# Antibody Fv edits against a glutaredoxin family protein

Target, a glutaredoxin family protein: MPTKEHKITIYSTQNCPYCVMLKDYLKEKGFKYTDIDVSKDHKKAEEMIEKSGQMGVPVADIDGQIVIGFDKVKVKKILGIN

Starting Fv (heavy chain H:, light chain L:, each numbered sequentially; target residues take no prefix): VH: QVQLQESGPGLVKPSETLSLTCTVSGGSISKRVYAWGWIRQPPGKGLEWIGSIDARRRTHYNPSLKSRVTISVDTSKNQFSLKMNSMTAADTAVYYCARIFLIPLSIFNSYDLGPIDYWGQGTLVTVSS VL: QSALTQPPSVSGAPGQRVAISCTGSSANIGGGQHVHWYQQLPRTAPKLLIYGNDVRHSGVPDRFSGSQSGTSASLVITGLQPEDEADYFCQSFESSSFTIVFGTGTKVTVL

Backbone model:
């Protein structure tokens, strides 16, 4: 059970194994997120690139903190997961 | 709104070099989410992708044309250009410049070429003596 | 060599439904690459109609829809209108050669 509400946005595509792994991890840990398919929303793709400084997916925006790729260590630190 | 306009000669002699320029207005050629490309269409026929250039000046060309095609960008003029050497009658076509959306991949700074969301009006290039 | 196959022509009466197939291979559509569709009115540049298999571009009427399955995609026009008479092209991508590939084109005739 999360101890704090978080605003989580995931920028992803459909053919992205690391995107699936990140989303599954967050779901397993009980966190809700907004999922944005950037291959089908060009404005959101541009937004992702502006926020992260690079083109790759996944990108997570967790309470304004940007996590590039499936960086489990950084995600745990931001969300307070042991 | 973004507009693309081709400019260049409409007539080219056999064996000479075609040189076309595309002027982009209403948007920056330097946006990383797009590549800028050229497509041609022989009269009454289908579409053929020639090549593209991205904001980092990385180029990709149709393998069948690669040996005689060069695409370049001039960011100060918000323009990109096509050069095609050794023109023949088979190269007679309408030439379009295009904005190509880049589909992000899970590999850092990698993409697939996606849809063309803006096309120029096209310019007919005839190769004749 | 890497063209997507479309029927050369399809026709329908006003108000009817027409479908345009786009058949590729494992190198493009069958490998999970998206399909995009363009409408080309006579003597004009192509215009983006559908992208990402099924997303309508801004300003495109909802009578146009797209889908993809296996190595093929389909563009469907319902409620066919006289202004829909045009050439239609599909597009995909081949990552192995880093190449945009277009379909052979389909002429839609409104009877």
């Amino acid at each position: 059970m999360p101890t704090k509400e978080h605003k989580i946005t995931i920028y992803s595509t459909q053919n992205c194994p690391y995107c699936v792994m990140l989303k599954d991890y967050l779901k397993e840990k009980g966190f809700k997120y907004t999922d944005i398919d950037v291959s089908k929303d060009h404005k959101k793709a541009e937004e992702m690139i502006e926020k992260s400084g690079q083109m790759g997916v996944p990108v997570a925006d967790i309470d304004g903190q940007i996590v590039i790729g499936f960086d489990k260590v950084k995600v745990k630190k931001i969300l307070g997961i042991n | 709104q973004v507009q693309l306009q081709e400019s260049g000669p409409g007539l080219v002699k056999p064996s000479e070099t075609l040189s076309l320029t595309c002027t982009v207005s209403g948007g920056s050629i330097s946006k990383r989410v797009y590549a800028w490309g050229w497509i041609r269409q022989p009269p009454g026929k289908g579409l053929e992708w020639i090549g593209s250039i991205d904001a980092r000046r990385r180029t990709h060309y149709n393998p069948s044309l690669k040996s005689r095609v060069t695409i370049s960008v001039d960011t100060s003029k918000n323009q990109f250009s096509l050069k095609m050497n050794s023109m023949t009658a088979a190269d007679t076509a309408v030439y379009y410049c295009a904005r190509i959306f880049l589909i992000p991949l899970s590999i850092f700074n990698s993409y697939d070429l996606g849809p063309i969301d803006y096309w120029g009006q096209g310019t007919l290039v005839t190769v004749s003596s | 060599q890497s063209a997507l196959t479309q029927p050369p022509s399809v026709s329908g009466a006003p108000g009817q439904r027409v479908a345009i197939s786009c058949t590729g291979s494992s190198a493009n559509i069958g490998g999970g690459q998206h399909v995009h569709w363009y409408q080309q009115l006579p003597r004009t540049a192509p215009k983006l109609l559908i992208y990402g298999n099924d997303v309508r571009h801004s300003g495109v009427p909802d009578r146009f829809s797209g889908s993809q399955s296996g190595t093929s995609a389909s563009l469907v026009i319902t409620g066919l209108q006289p202004e829909d008479e045009a050439d239609y092209f599909c597009q995909s991508f081949e990552s192995s050669s880093f190449t945009i590939v277009f379909g052979t084109g389909t002429k839609v005739t409104v009877l």

All structures and binding effects here are computed, not measured.

## Trial 1

The edit is R to I at position H:32, in CDR-H1. The arginine rests against target I49 and G53 and hydrogen-bonds to the G53 backbone. The computed result is essentially unaltered binding, so the starting design remains the current lead. Isoleucine keeps only the I49 contact, which suggests that the bond to G53 is dispensable.

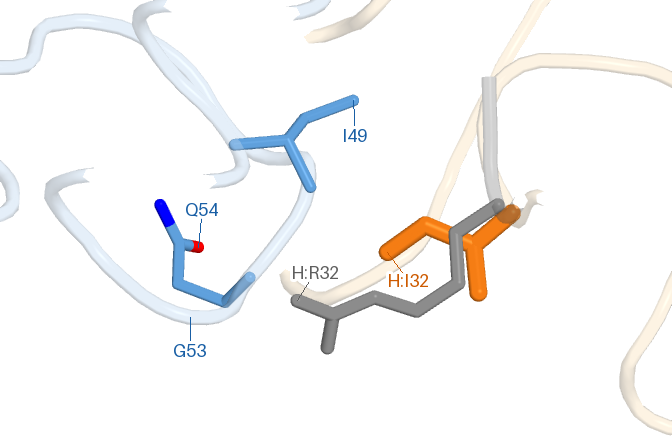
R to I at position H:32, with the old side chain gray, the new one orange, and target I49, G53 and Q54 blue. Dashes in these pictures mark polar contacts in a single prediction; only those that persist from model to model count as bonds in the text.

## Trial 2

The edit is Y to F at position L:51, a framework residue that lies against K40 and H42 and hydrogen-bonds to the K40 backbone. This likely makes the Fv neither tighter nor looser, and it is not kept. Phenylalanine loses the bond but still meets both residues, so the hydroxyl appears to add little.

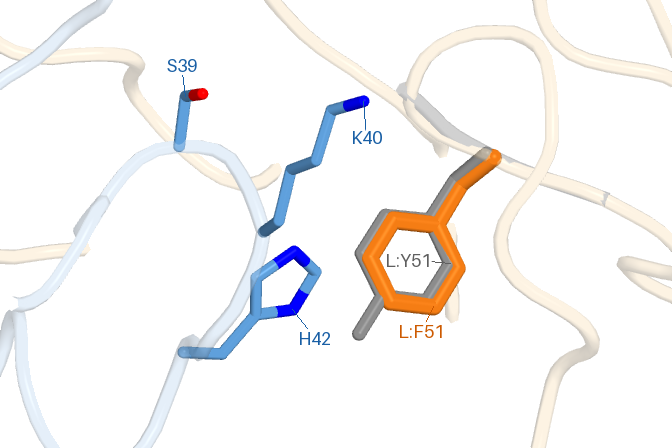
Y to F at position L:51, beside target S39, K40 and H42.

## Trial 3

F to M at position H:101 replaces a CDR-H3 ring that sits on H42 and A45. In predicted binding, the advantage goes to the current lead by a wide margin. The variant cannot be placed reliably on the target. A flexible methionine may be a poor substitute for a flat ring against the histidine.

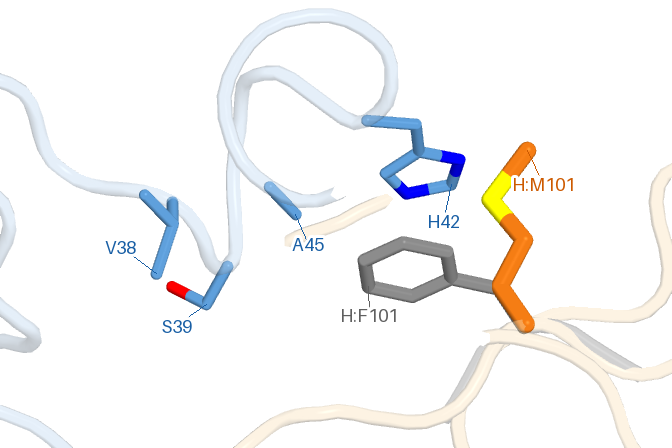
F to M at position H:101, overlaid on the earlier design's pose, with target V38, S39, H42 and A45.

## Trial 4

This trial pairs V to Y at position H:33 with L to F at position H:105. The valine contacts A45, E46 and I49, while the leucine shares a backbone hydrogen bond with V57. If both edits go ahead, the current lead is expected to be by far the better binder. No dependable bound structure emerges. Either ring could crowd the interface, but their effects cannot be separated.

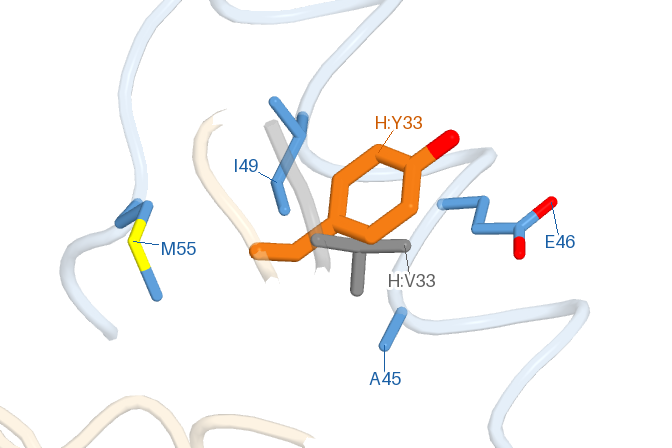
V to Y at position H:33, near target A45, E46, I49 and M55.

## Trial 5

The edits are R to S at position H:32 and Y to L at position L:51. The arginine contacts I49 and G53, and the tyrosine K40 and H42. With both in the binder, predicted affinity falls steeply, and the pair is dropped. How the variant would sit is uncertain. Both positions tolerate losing a hydrogen bond in earlier trials, so lost packing at one or both is the likelier cause.

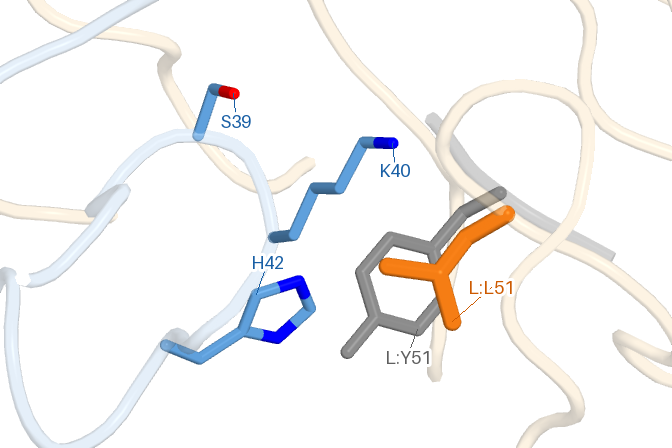
Y to L at position L:51, with target S39, K40 and H42.

## Trial 6

Y to T at position H:111 shrinks a CDR-H3 residue that leans on M55. Computed binding is weaker, so the tyrosine stays. Threonine still reaches M55, but H:L102 no longer does. H:S106 now meets C16, and H:N109 packs and hydrogen-bonds with Q54. These gains apparently fail to offset poorer coverage of the hydrophobic methionine.

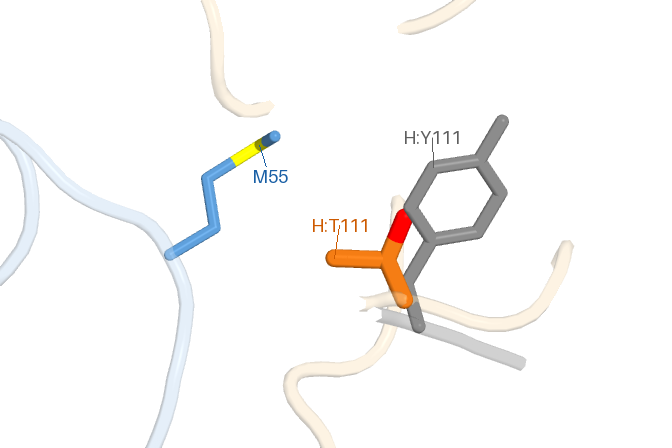
Y to T at position H:111, next to target M55.

## Trial 7

The edit is P to I at position H:115, where the proline only grazes H42. It likely makes the Fv a much looser binder than the current lead and is discarded. The variant has no trustworthy placement from which to read contacts. The proline may matter because its ring restricts the backbone and helps shape CDR-H3.

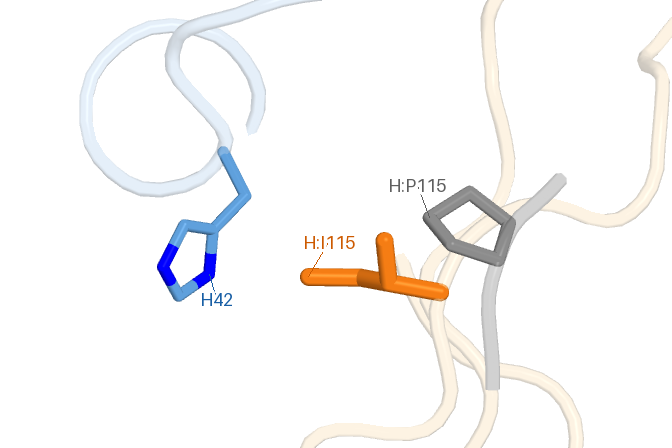
P to I at position H:115, near target H42.

## Trial 8

R to K at position H:58 comes with H to D at position L:34. The arginine makes no consistent target contact, and the histidine brushes Q14, S39 and K40. On modelled binding, the current lead has the advantage. Lysine also lacks a consistent contact, aspartate skims only S39, and H:N109 gains contact with Q54. Lost light-chain contact may be responsible, although neither edit is tested alone.

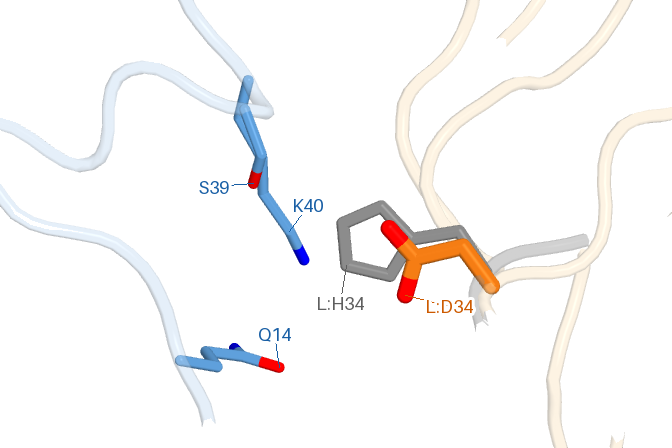
H to D at position L:34, with target Q14, S39 and K40.

## Trial 9

P to H at position H:115 replaces the proline at the edge of target H42. If it goes ahead, the current lead is predicted to remain the better binder. The new histidine finds no steady partner. H:F101 gains S39, but L:Y51 loses H42 and L:G52 loses its bond to K40. Both substitutions at H:115 fit the idea that proline organizes the neighbouring interface.

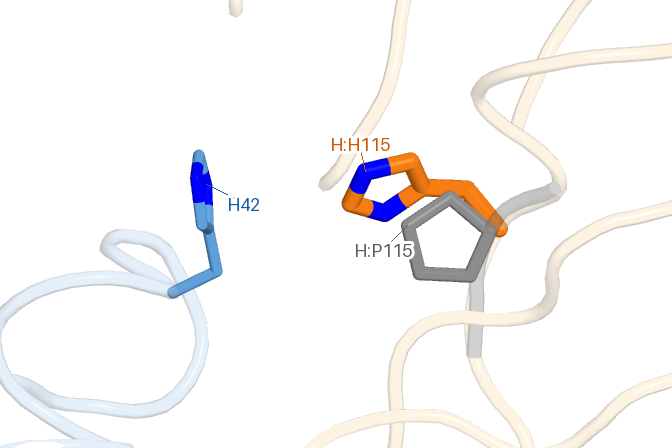
P to H at position H:115, beside target H42.

## Trial 10

V to I at position H:33 adds one carbon to a side chain touching the helical residues A45, E46 and I49. With it in the binder, predicted affinity rises, and the variant becomes the current lead. Isoleucine contacts A45 and I49 but not E46, while H:P104 trades M48 for V57. A slightly larger aliphatic group probably fits this nonpolar patch more closely.

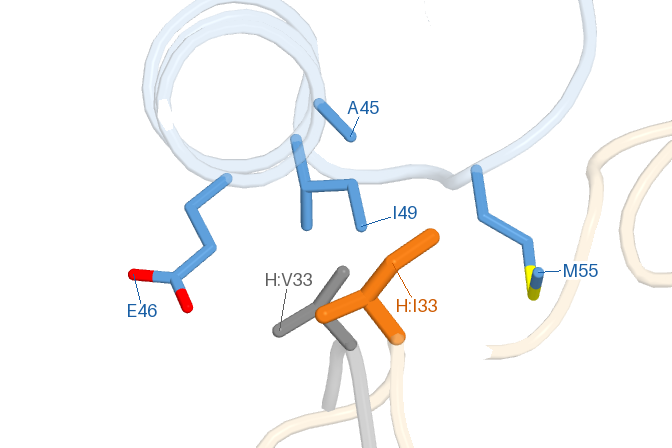
V to I at position H:33, with target A45, E46, I49 and M55.

## Trial 11

The edits are P to I at position H:104 and S to N at position H:106. The proline lies against V38, M55 and V57, and the serine lightly touches C16, P17, Y18 and V57. The pair is computed to bind more tightly and joins the current lead.

H:I104 contacts M55, G56 and V57, and its backbone hydrogen-bonds to T13. H:N106 forms a backbone-to-backbone bond with V57. Nearby, H:I107 gains V57, and H:R32 gains M55 while losing its G53 bond. H:I33 loses A45, and H:L102 loses M55. The loop seems to settle differently along the target, but this trial alone cannot credit either edit.

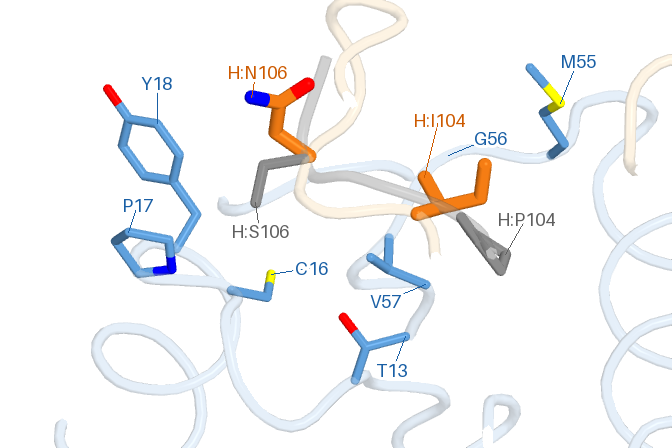
P to I at position H:104 and S to N at position H:106, with target T13, C16, P17, Y18, M55, G56 and V57.

## Trial 12

I to P at position H:104 restores the starting residue, replacing an isoleucine that bonds to T13 and contacts M55, G56 and V57. This likely makes the Fv a tighter binder, and it becomes the current lead. Proline keeps the backbone bond and nestles against T13 and V57. The design now differs from that of trial 10 only by H:N106, so the gain over that design belongs to asparagine. Since its bond to V57 uses the backbone, it may act through loop shape.

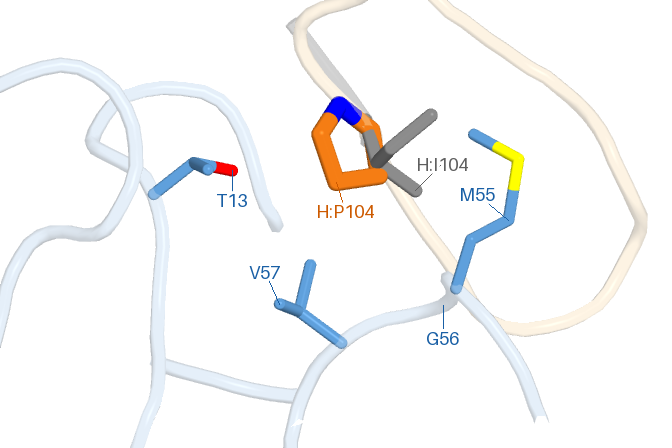
I to P at position H:104, near target T13, M55, G56 and V57.

## Trial 13

The edit is F to V at position H:108, where the current lead makes only glancing contact with Y18. The predicted binding advantage lies heavily with the current lead. Valine just reaches Q54 and G56. H:I33 regains A45, H:P104 regains V38, and H:L105 again bonds to V57, but H:I103 and H:P104 lose their hold on T13. This resembles the starting arrangement, so the ring may support the loop's newer position.

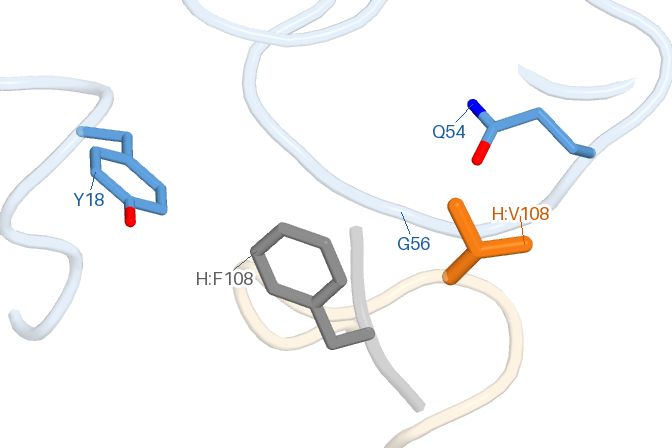
F to V at position H:108, with target Y18, Q54 and G56.

## Trial 14

G to Q at position L:52 adds a side chain to a CDR-L2 residue whose backbone bonds to K40. If it goes ahead, the current lead is expected to be roughly matched as a binder, so glycine stays. Glutamine hydrogen-bonds to S39 and touches S39 and K40. H:F101 gains S39, H:L102 gains M55, and L:H34 gains Q14. Losing the K40 bond and ordering a flexible side chain may cancel these additions.

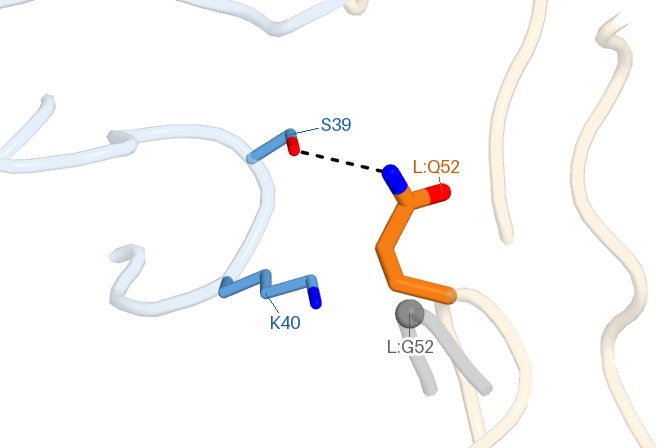
G to Q at position L:52, beside target S39 and K40.

## Trial 15

The edit is I to H at position H:103, where isoleucine touches both T13 and S39. With histidine in place, modelled affinity falls, and the edit is dropped. Only the S39 contact survives. A flat, polar ring probably suits the threonine less well than a branched aliphatic side chain does.

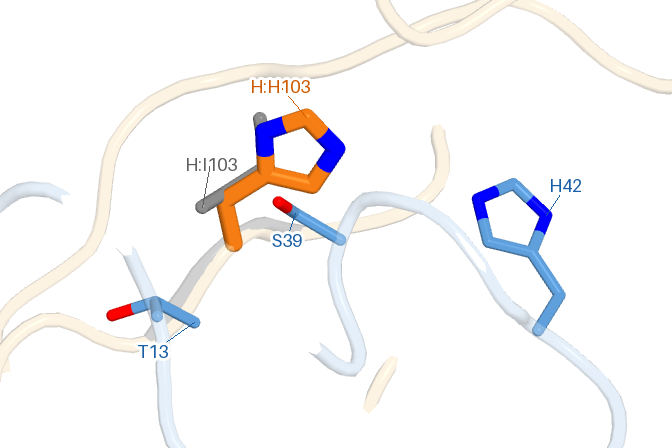
I to H at position H:103, near target T13, S39 and H42.

## Trial 16

F to L at position H:101 replaces the ring resting on H42 and A45. The computed result is weaker binding, so phenylalanine stays. Leucine holds H42 but misses A45. Together with the methionine result, this suggests that the site needs the ring's shape as well as hydrophobicity.

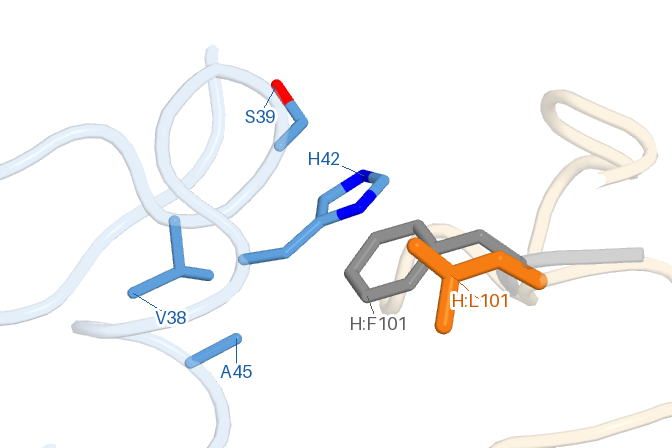
F to L at position H:101, with target V38, S39, H42 and A45.

## Final design

The best design comes from trial 12 and is predicted to bind far better than the start, with a confidently modelled interface. It carries V to I at position H:33 and S to N at position H:106.

Final Fv: VH: QVQLQESGPGLVKPSETLSLTCTVSGGSISKRIYAWGWIRQPPGKGLEWIGSIDARRRTHYNPSLKSRVTISVDTSKNQFSLKMNSMTAADTAVYYCARIFLIPLNIFNSYDLGPIDYWGQGTLVTVSS VL: QSALTQPPSVSGAPGQRVAISCTGSSANIGGGQHVHWYQQLPRTAPKLLIYGNDVRHSGVPDRFSGSQSGTSASLVITGLQPEDEADYFCQSFESSSFTIVFGTGTKVTVL

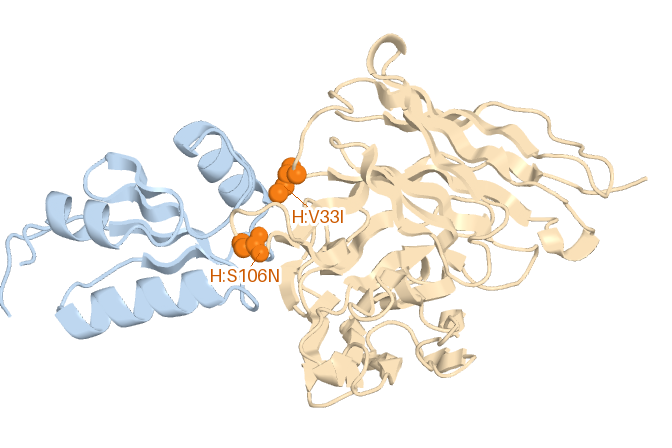
The final complex, with the target pale blue, the binder pale orange, and side chains that differ from the start as orange spheres.

## What this target wants from a binder

The predictions favor an interface centred on CDR-H3. They prefer phenylalanine at H:101 against H42 and A45, isoleucine at H:103 against T13 and S39, and proline at H:104 against T13 and V57. With asparagine at H:106, both that residue and H:I107 pair with the V57 backbone, and H:I107 also covers G56, I68 and G69. In CDR-H1, isoleucine at H:33 suits the hydrophobic surface of I49 and M55.

The light chain surrounds K40 with the L:51 ring, the L:G52 backbone and a salt bridge from L:D54, which no edit tests. Tyrosine and phenylalanine serve about equally at L:51, as do arginine and isoleucine at H:32.

The predictions argue against giving up the rings at H:101, H:108 and H:111 or the proline at H:115, even where direct contact looks slight. Adding rings at H:33 and H:105 together, or shrinking H:32 and L:51 together, is strongly disfavored, and lysine at H:58 with aspartate at L:34 also fares worse.